# Fitting a minibinder to the loops and strands of major sperm protein

This site on major sperm protein from Trichuris posed a problem of mixed chemistry. Methionine, valine and isoleucine side chains lay among aspartates and arginines, largely on loops. A binder had to cover greasy surface while accommodating nearby charges of both signs.

The target sequence: MAKQMPADIKTEPLDKLYFNAPFKEKKNYKIAVTNTGAKPLAWCVKSTNVSRISFDPSAGVLDANETFMFTAVTEVFEPTPENLKQDQITIEWILAPDGEGRKFNREWMQRDVIVRRKHITVFYNP

The starting 88-residue minibinder: NNKRKVSLEEFREIMTEEYNKEAEKFAKDTGDKKIAKSFLEFLKEFIEEEVEELYEEQKDKYSVDELRELHKEYGEDLRDYFVRKYLQ

Co-folded model of the target and the binder:
């Protein structure tokens, strides 16, 4: 039984994202994702700090060689030594299922498929 | 500096080396010899089934160092798949 590995997704930034003070207003950070393969990929994104970091959109489908930009949105927070610890953004992706359209379906990630993961570390500069 | 294209045998060796590293981590983490052996056999089956297709796809796109990093990532993702499919 062949286990099809999804092609690589490249990101910009590659592996680090810096949130700079002041933290007294919402901020938007663009993240680019590129499907480096010949088959469509279905992707989604999450963070370790769900109250602070959200995404718009948080999921989608990338055609072969497509680059798409999504936004990481940071909330206002009061910085403390305890809450300036690193966070992590995780992008997950699979081969997009044939014939099921382009509207991301969370159930796709629950099937008998290989899920690829990539992490971007979030640093806070006070 | 070795910028030459890898042979199929060198490519298979890279996969084997990186996946063996992940198998060792898994064995240490699980502490269950039967489960650890099953994961190692899963990785060997993946290599046997996929090496030629991956070689043709990847041999001209990546340096040796990039292939090692890619297959380190593959090993981690294959472990997650194995855990999800067989242990949950």
């Amino acid at each position: 039984m062949a286990k099809q590995m999804p092609a690589d997704i490249k990101t910009e930034p590659l592996d680090k994202l810096y949130f700079n003070a002041p933290f007294k207003e919402k901020k938007n950070y663009k993240i680019a994702v590129t499907n480096t393969g010949a088959k469509p990929l279905a992707w989604c994104v999450k963070s370790t700090n769900v109250s602070r970091i959200s995404f718009d959109p948080s999921a989608g489908v990338l055609d072969a060689n497509e680059t798409f930009m999504f936004t990481a949105v940071t909330e206002v927070f009061e910085p403390t030594p305890e809450n300036l610890k690193q966070d992590q953004i995780t992008i997950e992706w699979i081969l997009a299922p044939d014939g099921e359209g382009r509207k991301f379906n969370r159930e796709w990630m629950q099937r008998d498929v290989i899920v690829r993961r990539k992490h971007i570390t979030v640093f806070y500069n006070p | 500096n070795n910028k030459r294209k890898v042979s199929l045998e060198e490519f298979r060796e890279i996969m084997t080396e990186e996946y063996n590293k992940e198998a060792e981590k898994f064995a240490k983490d699980t502490g269950d010899k039967k489960i650890a052996k099953s994961f190692l056999e899963f990785l060997k089956e993946f290599i046997e089934e996929e090496v030629e297709e991956l070689y043709e796809e990847q041999k001209d796109k990546y340096s040796v160092d990039e292939l090692r990093e890619l297959h380190k990532e593959y090993g981690e993702d294959l472990r997650d798949y194995f855990v999800r499919k067989y242990l949950q």

Every structure and outcome here was computed, by comparing modelled complexes, and none was measured. Each mutant was built on the best design so far, called the incumbent, and judged against it. Mutations always refer to the binder.

## Around the target's R116

With E50W+D77M, the predicted interface was far worse than that of the starting design. W50, on helix 2, gained backbone hydrogen bonds to the target's A2 and K3. On helix 3, D77 had formed a salt bridge with the target's R116 and a hydrogen bond to its R117 backbone, whereas M77 offered only packing. Losing those polar bonds was a plausible cost, though the mutations were not separated.

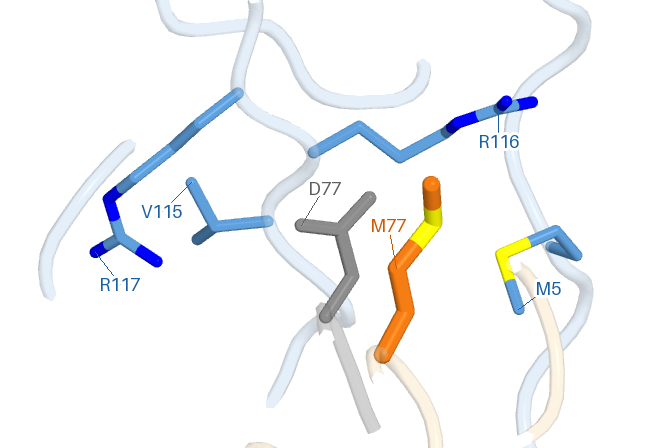
D77M beside the target's M5, V115, R116 and R117, with the old side chain gray, the new one orange and target residues blue. The close-ups each come from a single predicted structure, whose polar contacts are dashed; the description keeps to bonds found in a majority of the models.

K61R appeared to have little effect on predicted binding. This loop lysine had only grazed the target's T36, and arginine hydrogen-bonded to that residue's backbone. The new bond brought no evident benefit, so K61 stayed.

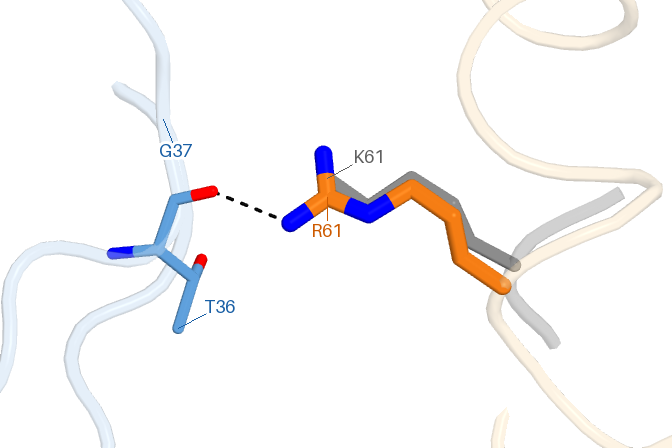
K61R with the target's T36 and G37.

In the Y74V mutant, the modelled association was stronger, and it became the incumbent. The helix 3 tyrosine had rested against the target's M5 and R116. Valine kept only the M5 contact, while the binder's L70 settled against the target's D8. A smaller side chain may have let the surfaces fit more closely.

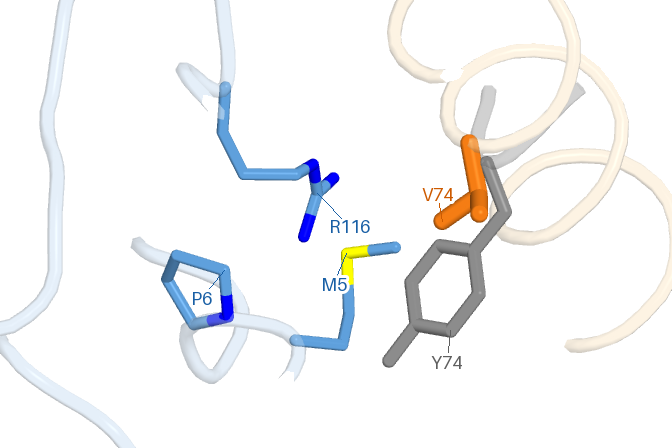
Y74V with the target's M5, P6 and R116.

With F46V+V74I+Y81F+R84D in place, the binder was predicted to hold much more loosely. V46 scarcely reached the target's M5, which phenylalanine had covered, and I74 restored contact with its R116. F81 lacked the hydroxyl that had bonded to the target's D112, and D84 lost arginine's hydrogen bonds to the target backbone at R111 and V113. Any of these changes could have contributed.

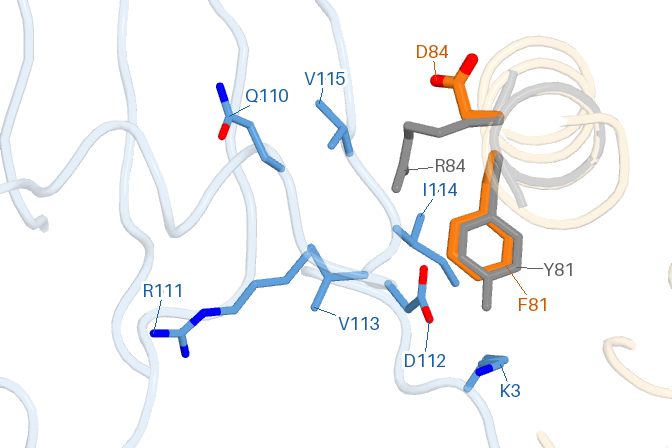
Y81F and R84D with the target's K3 and its Q110 to V115 stretch.

## The target's D8

For E50Q+L54E+Y55W+Q58R, all on helix 2, predicted binding improved, and all four mutations were carried forward. Q58 had made no lasting contact, but R58 formed a salt bridge with the target's D8, despite lying near its positive R116. The binder's Y62 also gained a hydrogen bond to D8. E54 lay against the target's M5 more fully than leucine had, Q50 still just brushed its K3, and W55 made no contact. The salt bridge was an attractive explanation, but this mutant could not isolate it.

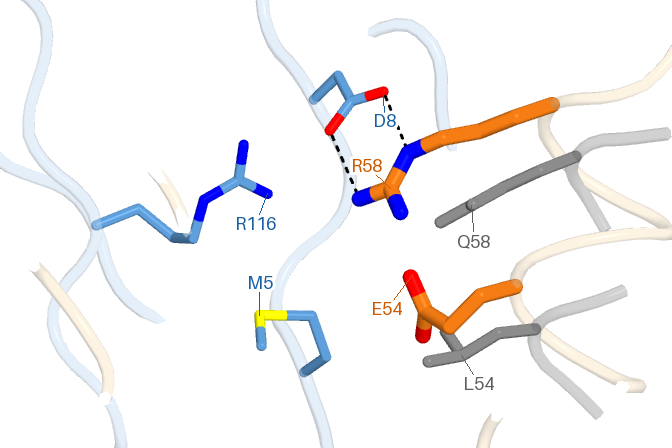
Q58R and L54E with the target's M5, D8 and R116.

The model suggested that R58K+D77E left affinity far lower. Both mutations conserved charge: K58 still paired with the target's D8, and E77 retained aspartate's contacts with its R116 and R117. Elsewhere, the binder's L70 lost touch with D8, and its R84 lost a bond to the target's R111 backbone. Altered side-chain reach may have shifted the docking.

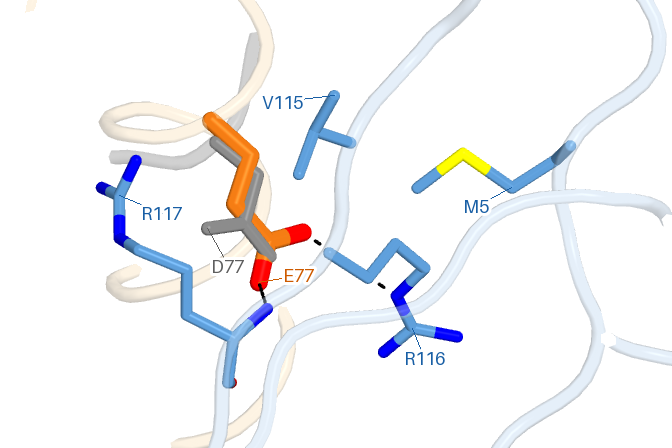
D77E with the target's M5, V115, R116 and R117.

The computed interface for L70Q was much poorer than the incumbent's. Glutamine at this helix 3 position kept leucine's packing against the target's D8 and added a hydrogen bond, but the binder's Y62 lost its own bond to D8. One polar partner seemed to have displaced another, perhaps at the expense of leucine's snug fit.

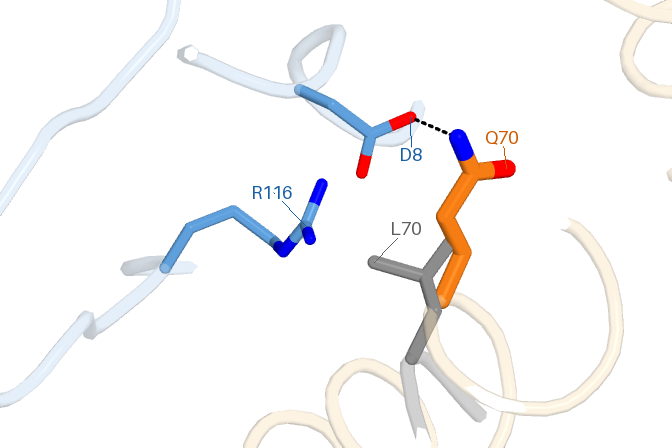
L70Q with the target's D8 and R116.

## The target's M5 and the loop around its D112

F46K+Y81W appeared to impair predicted binding severely. F46 had covered the target's M5, while Y81 had lain across its D112, V113 and I114. The mutant could not be placed on the target with confidence, so its contacts were unknown. A charge beside methionine, or a larger ring against the loop, might have been responsible.

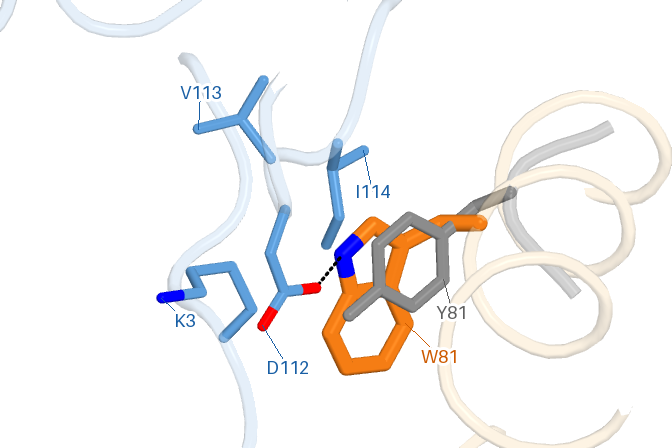
Y81W with the target's K3, D112, V113 and I114.

In the Q50K+E54R+E57D+D80E mutant, the modelled association was weaker. E54 had leaned on the target's M5, whereas R54 lost that contact and brought positive charge near its R116, a possible source of repulsion. K50 and D57 gave up faint contacts, and E80 preserved the salt bridge with the target's R117.

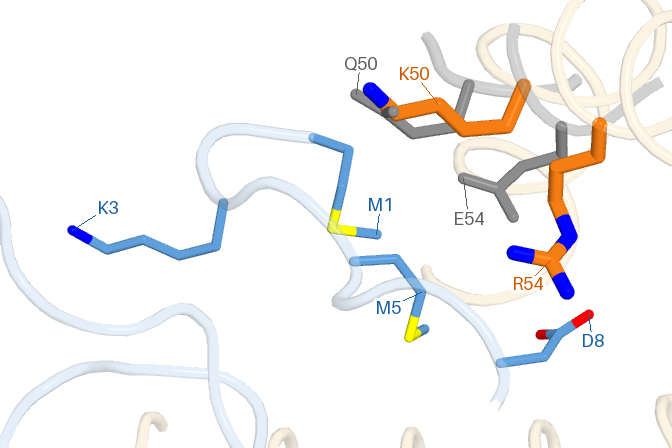
E54R and Q50K with the target's M1, K3, M5 and D8.

## The binder's helices 2 and 3 and their connecting loop

Once R58Y was introduced, the binder was expected to bind more loosely. Tyrosine packed against the target's D8 and hydrogen-bonded to its backbone, but could not replace arginine's salt bridge. This single mutation suggested that pairing with D8 was worth arginine's proximity to the target's R116.

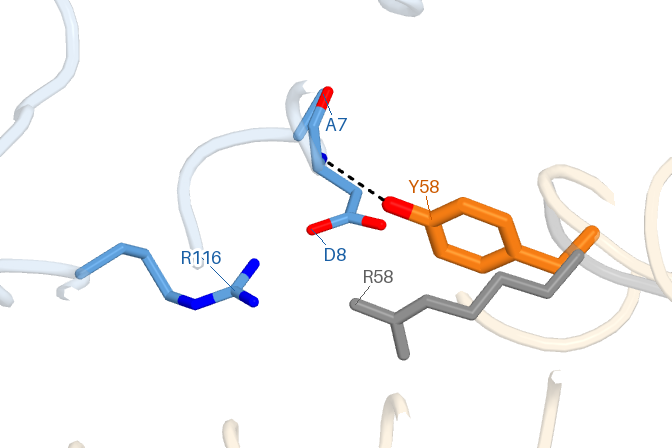
R58Y with the target's A7, D8 and R116.

For F42P+K61G+Y62R+L70R, predicted binding deteriorated sharply. R70 formed a salt bridge with the target's D8 but also approached its R116. R62 lost tyrosine's hydrogen bond to D8, and G61 no longer reached the target's T36. Position 42 made no steady contact before or after, although proline could have distorted helix 2. The extra salt bridge did not rescue the combination.

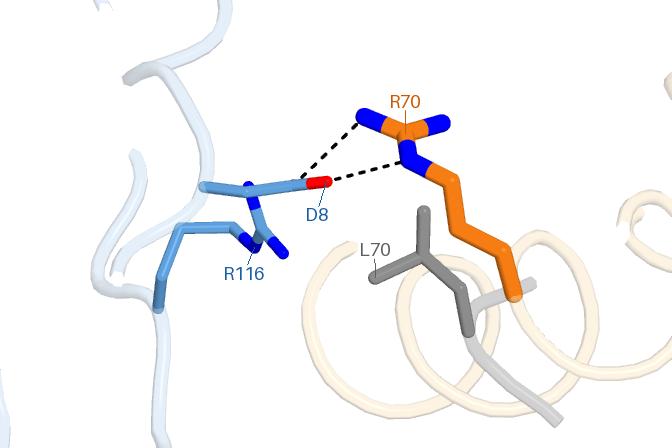
L70R with the target's D8 and R116.

The model suggested that K61L lowered affinity. Leucine lost lysine's glancing contact with the target's T36, which seemed too little to explain the result. Since arginine had been tolerated, this loop position may have preferred a long, positively charged side chain.

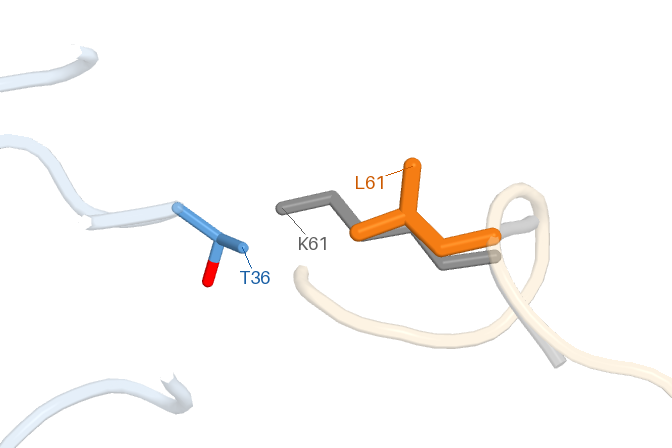
K61L with the target's T36.

The predicted interface for E45K+H71M was better, and this mutant became the incumbent. Neither position, on helices 2 and 3 respectively, made steady contact with the target before or after. Elsewhere, the binder's F46 and E49 engaged the target's M1, and its Y62 packed against the target's D8. The benefit was presumably indirect and could not be assigned to either mutation.

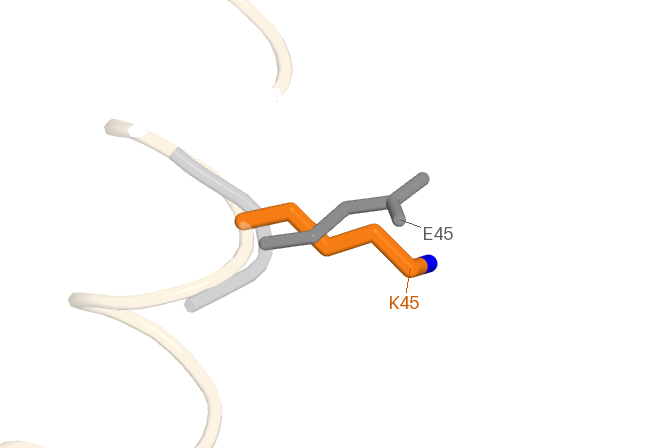
E45K, with no target residue close enough to be drawn.

L70F appeared to weaken predicted binding greatly. The ring kept leucine's contact with the target's D8 and extended to its R116, while the binder's Y62 stopped packing against D8. As with glutamine, a new contact at position 70 came with a loss at Y62, suggesting a tightly constrained space.

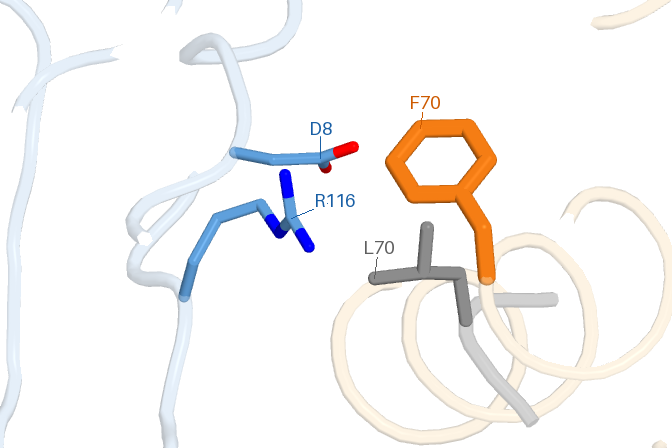
L70F with the target's D8 and R116.

In the R58E mutant, the modelled association was far weaker. Reversing the charge removed the salt bridge with the target's D8, and glutamate found no other partner. The binder's F42, F46 and E49 also lost their contacts with the target's M1. Repulsion from D8 could explain why glutamate fared worse than neutral tyrosine had.

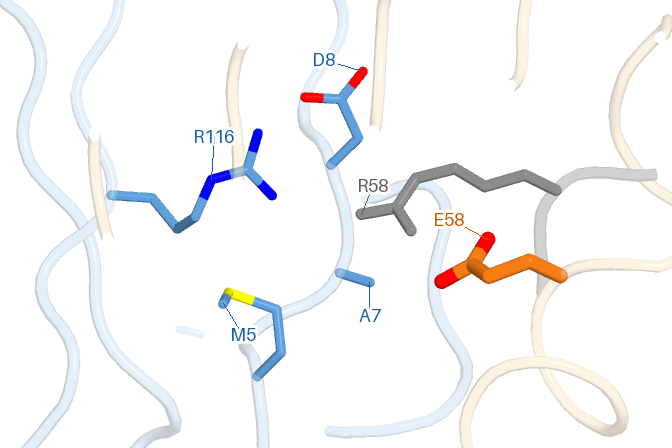
R58E with the target's M5, A7, D8 and R116.

## Across the binding face

With F46T+E54L+E57D+K85R in place, the binder was predicted to attach more loosely. T46 lost phenylalanine's packing on the target's M1 and M5, although L54 maintained contact with M5. D57 no longer skimmed the target, and R85 kept lysine's salt bridge to the target's D112 without its packing. Reduced nonpolar contact was one possible cause.

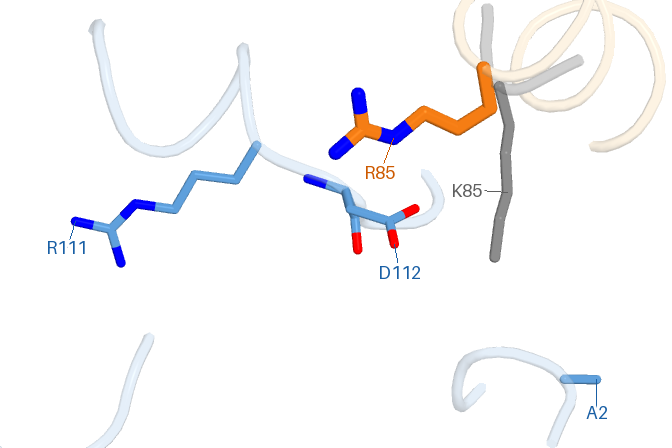
K85R with the target's A2, R111 and D112.

For L70M+D77E, computed binding deteriorated greatly. M70 still touched the target's D8, and E77 kept the bonds to its R116 and R117. However, the binder's Y62 lost both its hydrogen bond and its packing with D8, and its F46 left the target's M1. Similar chemistry apparently did not ensure a similar fit, though neither mutation was tested alone.

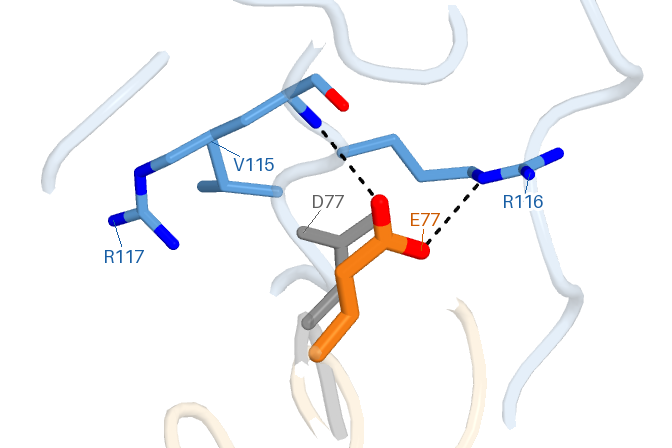
D77E with the target's V115, R116 and R117.

The model suggested that F46Y+E57D+R58H+K85E left affinity much lower. Y46 kept contact with the target's M5 but not its M1, and D57 again lost its light contacts. H58 gave up the salt bridge to the target's D8, while E85 turned a salt bridge with its D112 into a pairing of like charges. Disrupting both ion pairs probably contributed.

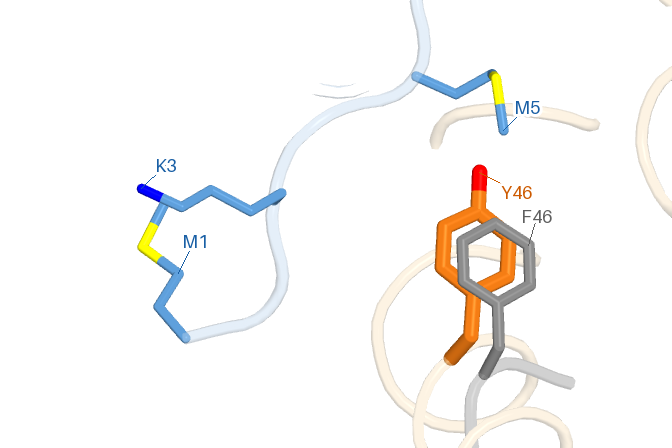
F46Y with the target's M1, K3 and M5.

## What this target wants from a binder

The best design carried E45K+E50Q+L54E+Y55W+Q58R+H71M+Y74V. Its interface was modelled with confidence, and its predicted binding was far better than at the start.

Its sequence: NNKRKVSLEEFREIMTEEYNKEAEKFAKDTGDKKIAKSFLEFLKKFIEEQVEEEWEERKDKYSVDELRELMKEVGEDLRDYFVRKYLQ

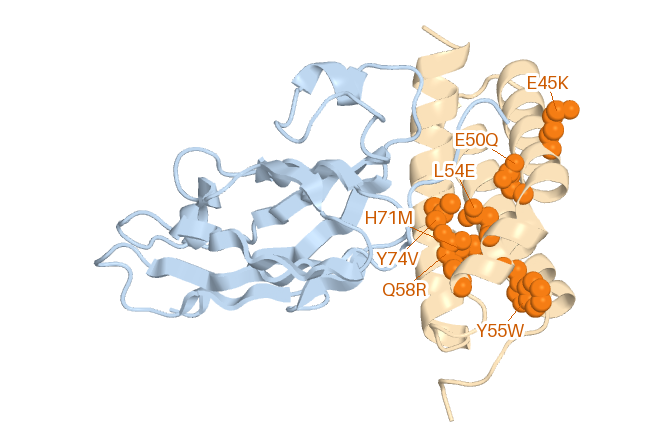
The final complex, with the target pale blue, the binder pale orange and side chains that differ from the start as orange spheres.

The predictions favored mostly nonpolar cover for the target's methionines. The binder's F42 and F46 met M1, while its F46, E54, V74 and L78 surrounded M5. At position 74, compact valine was preferred to tyrosine.

Around the target's D8, they favored the binder's R58 for a salt bridge, Y62 for a hydrogen bond and L70 for packing. Single mutations argued against tyrosine or glutamate at 58, glutamine or phenylalanine at 70, and leucine at 61, where lysine or arginine served.

Along helix 3, the favored design paired the acidic D77 and D80 with the target's R116 and R117. The binder's Y81, R84 and K85 held the target's R111 to I114 loop through aromatic packing, hydrogen bonds and a salt bridge. Every mutant that replaced the binder's F46, D77, Y81, R84 or K85 fared worse, but each carried other mutations too, so those preferences were less certain.

Overall, the predictions favored complementary charges and closely fitting side chains, and disfavored adding bulk or an extra bond at the expense of a neighbor's contact.